# Shaping an antibody against YbeY

A lone phenylalanine stands out among the many charged side chains at this site on YbeY, an rRNA maturation RNase from the Patescibacteria group. The binder is an antibody Fv. All structures and outcomes here are computed predictions, untested by experiment.

Target, possibly one domain of the protein: MAQINIPIFVESRYKVNRKKIKNAVEEVLVSQGVNSPSEVSIAIVGDRKMRSLSKKYKGEDKTRNVLSFSQTEGESIDNPEQILRLGDIVISYPVVIKEAARDEVLVDDKVNELVQHGLFHLLGVHHE

Starting design: VH: EVQLVESGGGLIQPGGSLRLSCVVSGFTISFFRMSWIRQAPGKGLEWVSVILYSGKTRYADSVKGRFTISRDSSQNTLYLQMNSLRAEDTAVYYCAREYPDDAAWGQGTLVTVSS VL: DIQMTQSPSPLSASVGDRVTITCQASQDISSYLNWYQQKPGKAPKLLIHDATDLEAGVPSRFSGSGSGTDFTFTISSLQPEDIATYYCQQSDSRYYTFGGGTKVEIK

Co-folded model of the target and the binder:
Amino acid sequence: MAQINIPIFVESRYKVNRKKIKNAVEEVLVSQGVNSPSEVSIAIVGDRKMRSLSKKYKGEDKTRNVLSFSQTEGESIDNPEQILRLGDIVISYPVVIKEAARDEVLVDDKVNELVQHGLFHLLGVHHE
Amino acid sequence: EVQLVESGGGLIQPGGSLRLSCVVSGFTISFFRMSWIRQAPGKGLEWVSVILYSGKTRYADSVKGRFTISRDSSQNTLYLQMNSLRAEDTAVYYCAREYPDDAAWGQGTLVTVSS
Amino acid sequence: DIQMTQSPSPLSASVGDRVTITCQASQDISSYLNWYQQKPGKAPKLLIHDATDLEAGVPSRFSGSGSGTDFTFTISSLQPEDIATYYCQQSDSRYYTFGGGTKVEIK
């Protein structure tokens, strides 16, 4: 399969499983037939940073579980000659903790769920 | 294109069993939280069962012990096995992908439990 | 279990009216509240998630507000195509429960 670059930024001392995140991204890309060399960045942040981003880009001063920022708008995601920059996925770790407890799942499982859902949103921007 | 298509509804006598199926297309079922929601004729929406991303399942008290939710990723299909059916189970049963900003519902299948 | 109490039900209004529907949760659910529209014979359609966030393609005349236990859904100017039943749904517990619904009709 094509090479995928997944820079992962983790704010504060939040604990994530980087290998599981990478695997979760690769599962979605394979399922969606993405064959080009690709890049998607993941940021794990606190509620203050998420609230700031939500206010700036959505106009709402509130925290959220995940935000996605597309970088491929207006281009085909099947361009094999360049690194396809899909965009950014930002996840609030405090919200992850609450939702993992609610759903009685592991924190790492909830992180992977939100990463995959954010990635589906990035890929769906150009197919809807 | 996302589609969810329910089937397996029909008329059944009390105490009987039915298996509902929901075939999905446009997404892979194992990546999403999936639910059954029902609506009795002229009534509101009632959550029935959910299968979470992790595979964990939950049921409304009214159906616990009688209904079983499951999925088959190879067939991209969600199931609801309904046993010991009662008249109050009469409803349109909806299959739903429940992610708040990306919810998708089927058109439902009617189950009628009547003598 | 989290109980959702929805009012009024039913509701009659004229085209152009401001319509307000309220939903009360039996406990604090933060902003984990959704609003659905269901037209006769159709599956429910999500309009608003997380109390205030409009889904893509939803007209701006629809809005949601509130947090904690008290939530409000508003149609700023009722249109004929808005005839439907509206449901609130909490998403703060491991399974999501619905309000009783509000049927909106044109006078």

Numbering is sequential along each chain, rather than following an antibody scheme. Each variant is made from the running best and compared with it.

## 1. Heavy-chain S30→R

Q: What does an arginine do here in CDR-H1?

A: S30→R is predicted to improve binding. The serine has no lasting contact, whereas the arginine forms a salt bridge with target E27, probably because it has both the reach and the opposite charge. This variant becomes the running best.

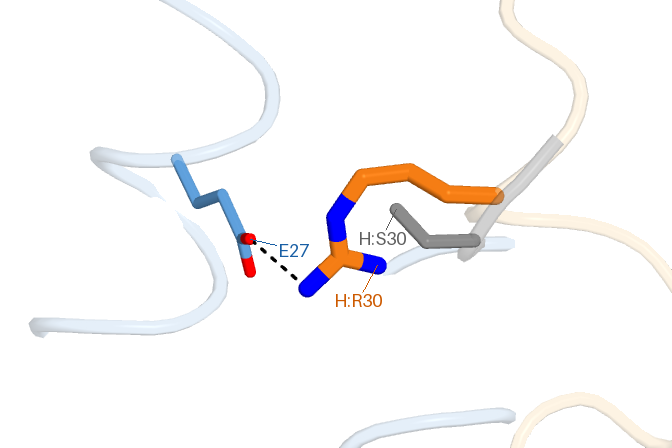
Heavy-chain S30→R beside target E27, with the old side chain gray, the new one orange and target residues blue. These views use one predicted model apiece and draw its polar contacts as dashes; the text goes by what most predictions agree on, which may be fewer bonds.

## 2. Edits in both chains

Q: How do heavy-chain K56→N (CDR-H2) and D101→S (CDR-H3) fare with light-chain S31→E (CDR-L1) and T52→Q (CDR-L2)?

A: Predicted affinity is lower, and the edits are dropped. Heavy-chain N56 keeps a hydrogen bond to the target E104 backbone but leaves V105, while heavy-chain S101 gives up hydrogen bonds to target H117 and H121. Light-chain E31 now meets target K62, but light-chain positions 52 and 50 lose their hydrogen bond and salt bridge to it. No single edit can be blamed.

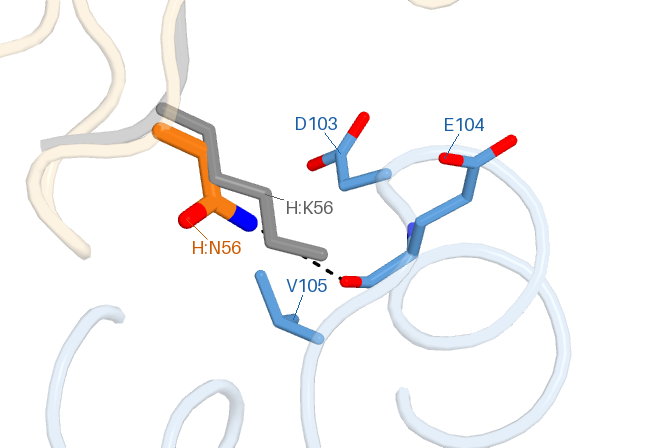
Heavy-chain K56→N with target D103, E104 and V105.

## 3. Heavy-chain T28→P

Q: How does CDR-H1 respond to a proline?

A: With T28→P, the design is predicted to bind more tightly. The threonine only grazes target Q32, while the proline rests against target F120. Its nonpolar ring plausibly suits that aromatic surface and may steady the loop. The edit joins the running best.

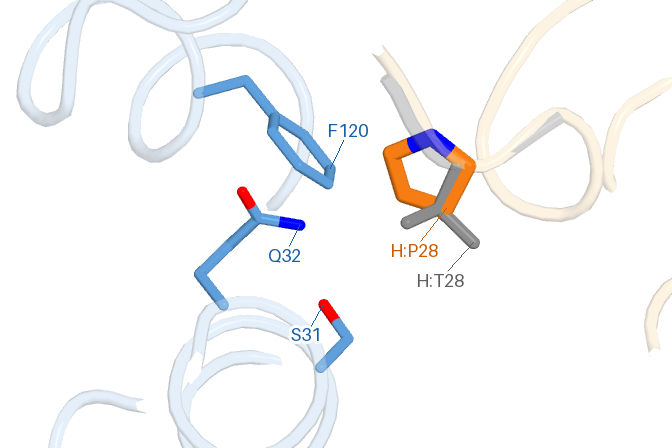
Heavy-chain T28→P with target S31, Q32 and F120.

## 4. Light-chain R94→E

Q: What follows a charge reversal in CDR-L3?

A: R94→E brings a predicted loss. The arginine's salt bridge with target E104 disappears, and the glutamate lies against target R102 and D103. Repulsion from the acidic D103 and E104 is a likely cost. The arginine stays.

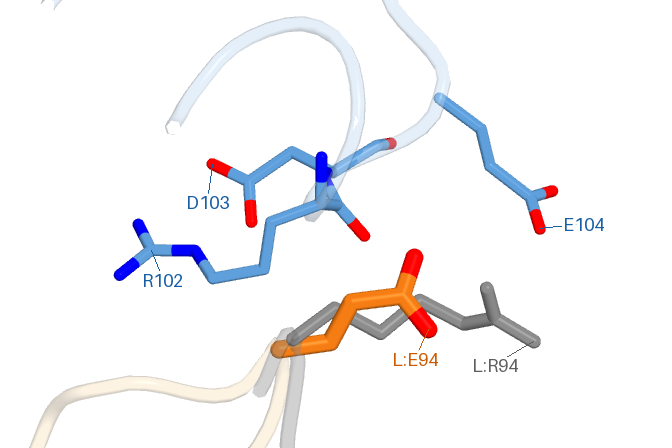
Light-chain R94→E with target R102, D103 and E104.

## 5. Light-chain S91→T

Q: Does an extra methyl group matter in CDR-L3?

A: S91→T leaves predicted binding about the same. Both residues hydrogen-bond to target R102 through the backbone, which may explain why the side chain matters little. The serine is retained.

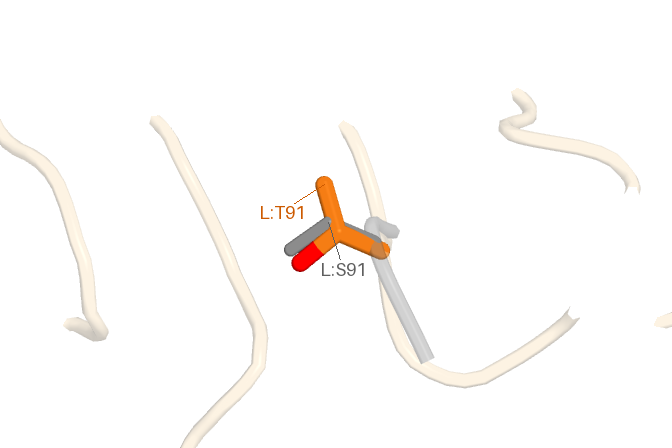
Light-chain S91→T, with no target residue close enough to be drawn.

## 6. Heavy-chain R30→E

Q: What happens with an acid at this CDR-H1 position?

A: R30→E is predicted to impair binding. The salt bridge with target E27 is gone, and the glutamate finds no stable partner. Together with the serine result, this suggests that a positive charge is what helps here. The arginine remains.

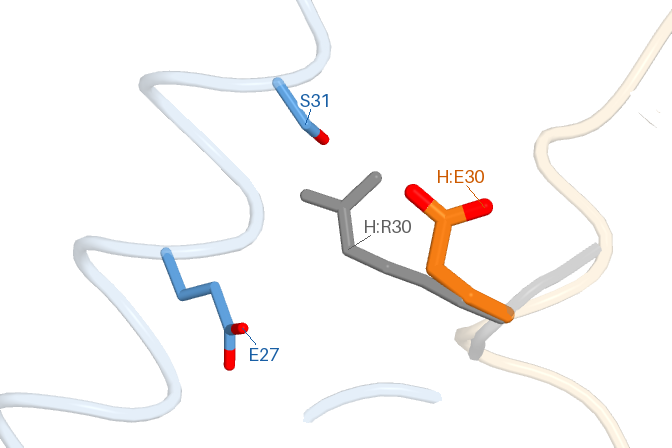
Heavy-chain R30→E with target E27 and S31.

## 7. Light-chain S93→D

Q: What does an added negative charge do in CDR-L3?

A: Predicted affinity is essentially unchanged by S93→D. The serine just brushes target R102, and the aspartate makes no consistent contact, so a nearby opposite charge does not guarantee a salt bridge. The edit is not kept.

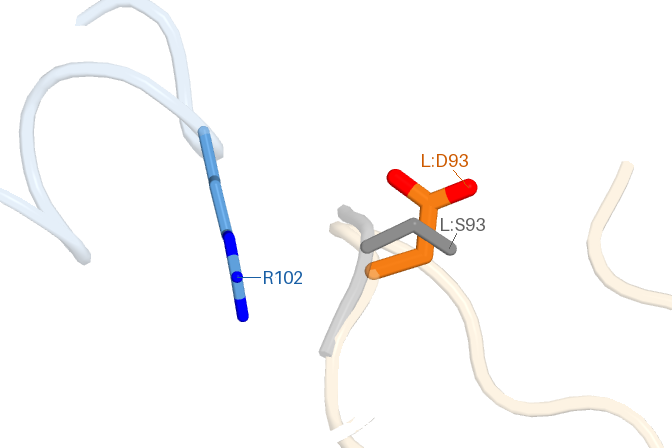
Light-chain S93→D with target R102.

## 8. Edits across the CDRs

Q: What comes of heavy-chain F31→N (CDR-H1), L52→S (CDR-H2) and Y99→H (CDR-H3), plus light-chain D53→Y (CDR-L2)?

A: Predicted binding is far weaker, and the antibody can no longer be placed reliably. Beforehand, heavy-chain F31 nestles among target E27, V28, S31, Q116 and F120. Heavy-chain L52 touches target D103, heavy-chain Y99 meets target E113 and H117, and light-chain D53 forms salt bridges with target K62 and R64. Removing so much packing and charge pairing at once may be the cause, but the shares cannot be separated. All are discarded.

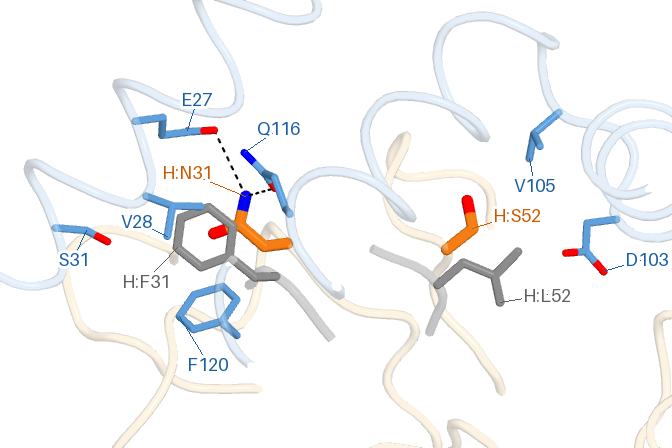
Heavy-chain F31→N and L52→S with target E27, V28, S31, D103, V105, Q116 and F120.

## 9. Heavy-chain P28→N

Q: How does a polar amide compare with the CDR-H1 proline?

A: The P28→N variant is predicted to bind more weakly. Asparagine loses the contact with target F120 and gains no other. Both polar residues seen here trail proline, consistent with a preference for its nonpolar ring. Proline stays.

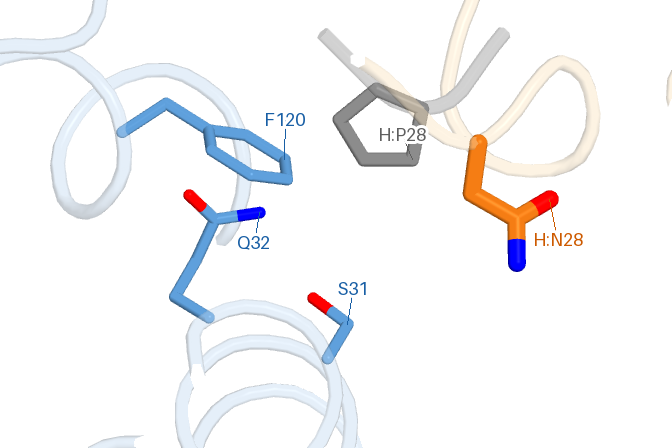
Heavy-chain P28→N with target S31, Q32 and F120.

## 10. Heavy-chain Y99→L

Q: What if leucine replaces the CDR-H3 tyrosine?

A: Y99→L lowers predicted affinity. Tyrosine lies against target E113 and H117 and hydrogen-bonds to E113, while leucine keeps only H117. A purely nonpolar side chain may be a poor match for these polar surroundings. The edit is set aside.

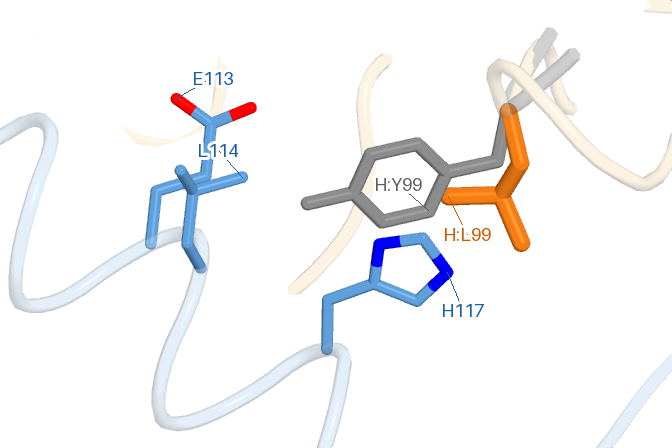
Heavy-chain Y99→L with target E113, L114 and H117.

## 11. Heavy-chain Y99→Q

Q: And glutamine in the same place?

A: Y99→Q makes no clear difference to predicted binding. Like leucine, glutamine keeps target H117 and loses E113, so that loss alone cannot explain the leucine result. Its polarity may help, as may a new contact between light-chain T52 and target E60. The running best keeps tyrosine.

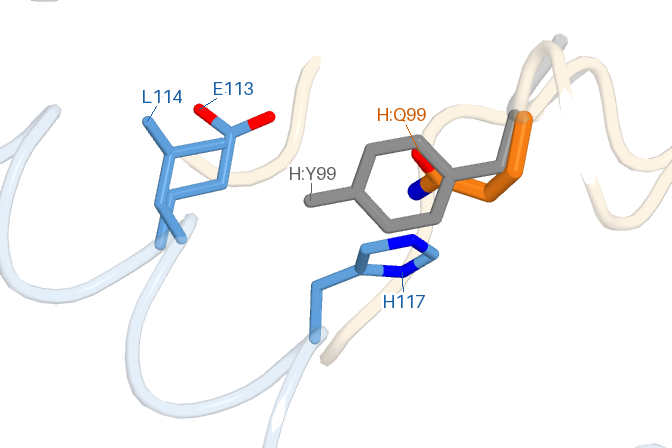
Heavy-chain Y99→Q with target E113, L114 and H117.

## 12. Edits in CDR-H3 and the light chain

Q: How do heavy-chain Y99→M and D102→N combine with light-chain Y32→V (CDR-L1) and T52→V (CDR-L2)?

A: The combination gives a predicted loss and is dropped. Heavy-chain M99 holds target H117 but not E113, and heavy-chain N102 leaves target H126. Light-chain V32 loses the tyrosine's contacts with target K98 and E99, and light-chain V52 lacks the hydroxyl to hydrogen-bond with target K62. Lost polar contacts may contribute, though no edit is tested alone.

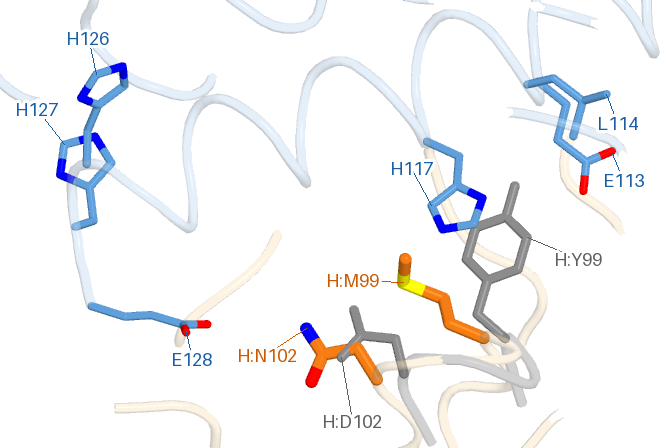
Heavy-chain Y99→M and D102→N with target E113, L114, H117, H126, H127 and E128.

## 13. Edits in the heavy-chain loops and CDR-L3

Q: What results from heavy-chain R33→Q (CDR-H1), Y53→N (CDR-H2) and D102→G (CDR-H3), with light-chain D92→E?

A: Predicted binding is stronger, and all are carried into the running best. Heavy-chain R33 hardly reaches target D103, whereas Q33 hydrogen-bonds to target E113. Heavy-chain N53 still touches E113, while heavy-chain Y99 lets go of it. Heavy-chain G102 leaves target H126, and light-chain E92 loses the salt bridge with target K98.

Meanwhile, target H117 gains a backbone hydrogen bond with heavy-chain F31 and contact with heavy-chain F32. The interface seems to resettle, and this variant alone cannot assign the credit.

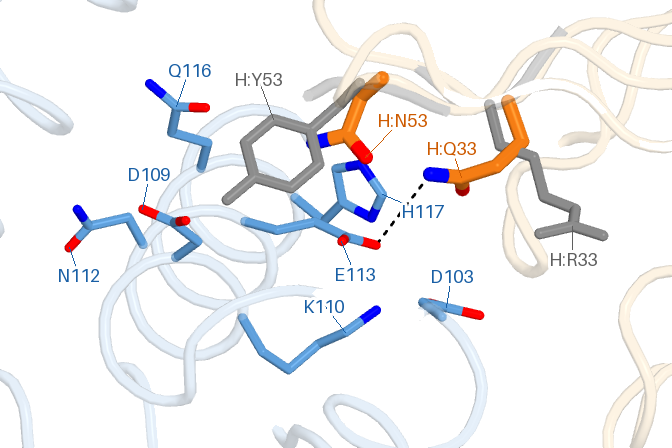
Heavy-chain Y53→N and R33→Q with target D103, D109, K110, N112, E113, Q116 and H117.

## 14. Heavy-chain G102→D

Q: What happens when only the CDR-H3 aspartate returns?

A: G102→D is predicted to weaken binding. Aspartate regains target H126, but heavy-chain F31 and F32 lose their contacts with target H117. Glycine therefore appears to contribute in this design, perhaps by giving the neighboring loop room to settle. It is kept.

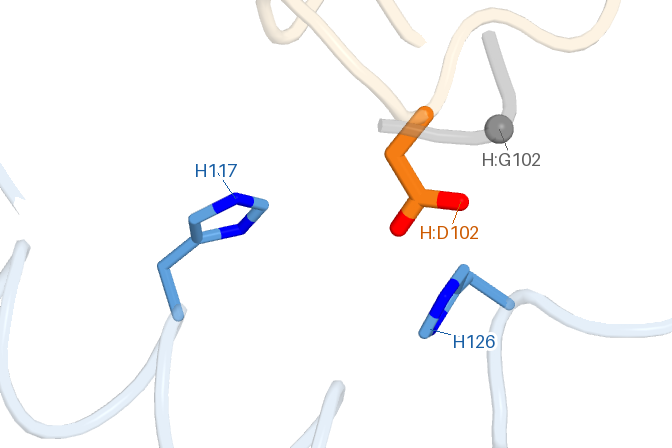
Heavy-chain G102→D with target H117 and H126.

## 15. Heavy-chain Y99→R

Q: How does a positive charge fare at this CDR-H3 position?

A: Y99→R causes a large predicted loss. Tyrosine sits against target H117, but with arginine no dependable arrangement of the complex emerges, leaving no contacts to explain the result. A long, charged side chain may be hard to accommodate by the target's histidines. Tyrosine remains.

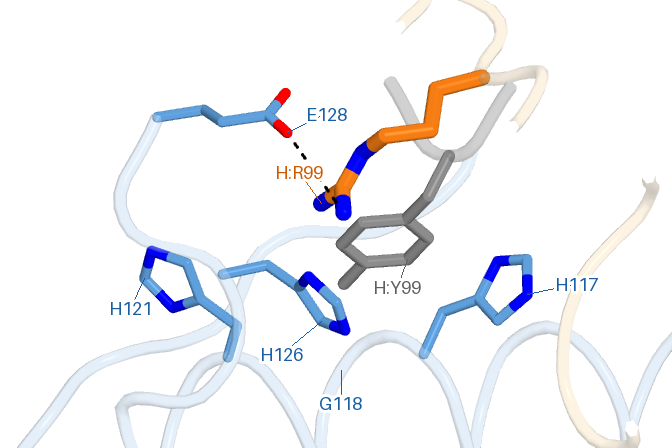
Heavy-chain Y99→R with target H117, G118, H121, H126 and E128.

## 16. Heavy-chain S54→V

Q: What does a small hydrophobic residue do in CDR-H2?

A: With S54→V, predicted affinity holds roughly level. Serine skims target V105, while valine leans on target D109. Neighboring contacts come and go, with heavy-chain L52 leaving target D103, and the changes may cancel out. The edit is not adopted.

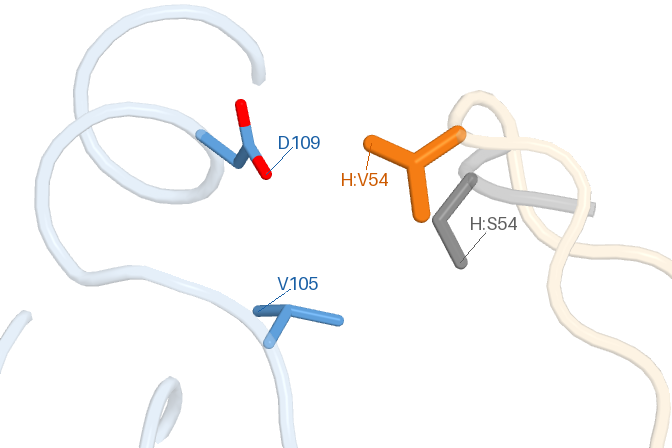
Heavy-chain S54→V with target V105 and D109.

## The final design

Variant 13 is the overall best, carrying heavy-chain T28→P, S30→R, R33→Q, Y53→N and D102→G, plus light-chain D92→E. It is predicted to bind far more tightly than the starting design, with a confidently modelled interface.

Final sequence: VH: EVQLVESGGGLIQPGGSLRLSCVVSGFPIRFFQMSWIRQAPGKGLEWVSVILNSGKTRYADSVKGRFTISRDSSQNTLYLQMNSLRAEDTAVYYCAREYPDGAAWGQGTLVTVSS VL: DIQMTQSPSPLSASVGDRVTITCQASQDISSYLNWYQQKPGKAPKLLIHDATDLEAGVPSRFSGSGSGTDFTFTISSLQPEDIATYYCQQSESRYYTFGGGTKVEIK

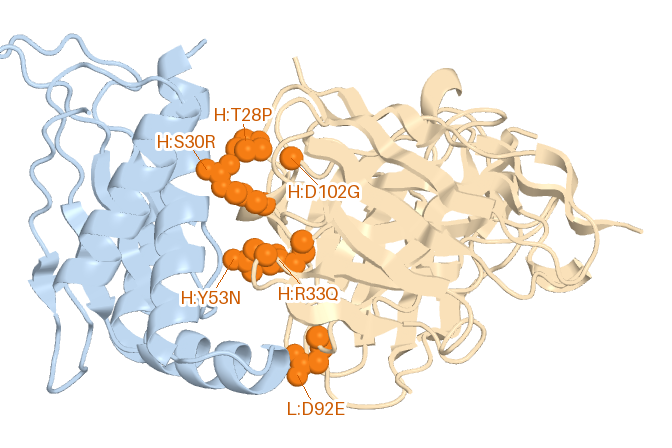
The final complex, with the target pale blue, the binder pale orange and side chains that differ from the start as orange spheres.

## What this target wants

The predictions favor nonpolar rings around target F120, supplied by heavy-chain P28, F31 and F32, although only the proline is tested alone. They also favor arginine at heavy-chain position 30, opposite target E27, and at light-chain position 94, by the acidic patch around target D103.

Near target H117, heavy-chain position 99 does best with a neutral side chain capable of hydrogen bonding, tyrosine or glutamine. Glycine is favored over aspartate at heavy-chain position 102.

Polar contacts complete the modelled interface, though their individual worth is untested. Heavy-chain Q33 and R58 meet target E113 and E104, while light-chain Y32, T52 and D53 meet target E99, K62 and R64.

The predictions argue against acids at heavy-chain position 30 or light-chain position 94, asparagine at heavy-chain position 28, leucine and especially arginine at heavy-chain position 99, and stripping away the aromatic packing and charge pairs together.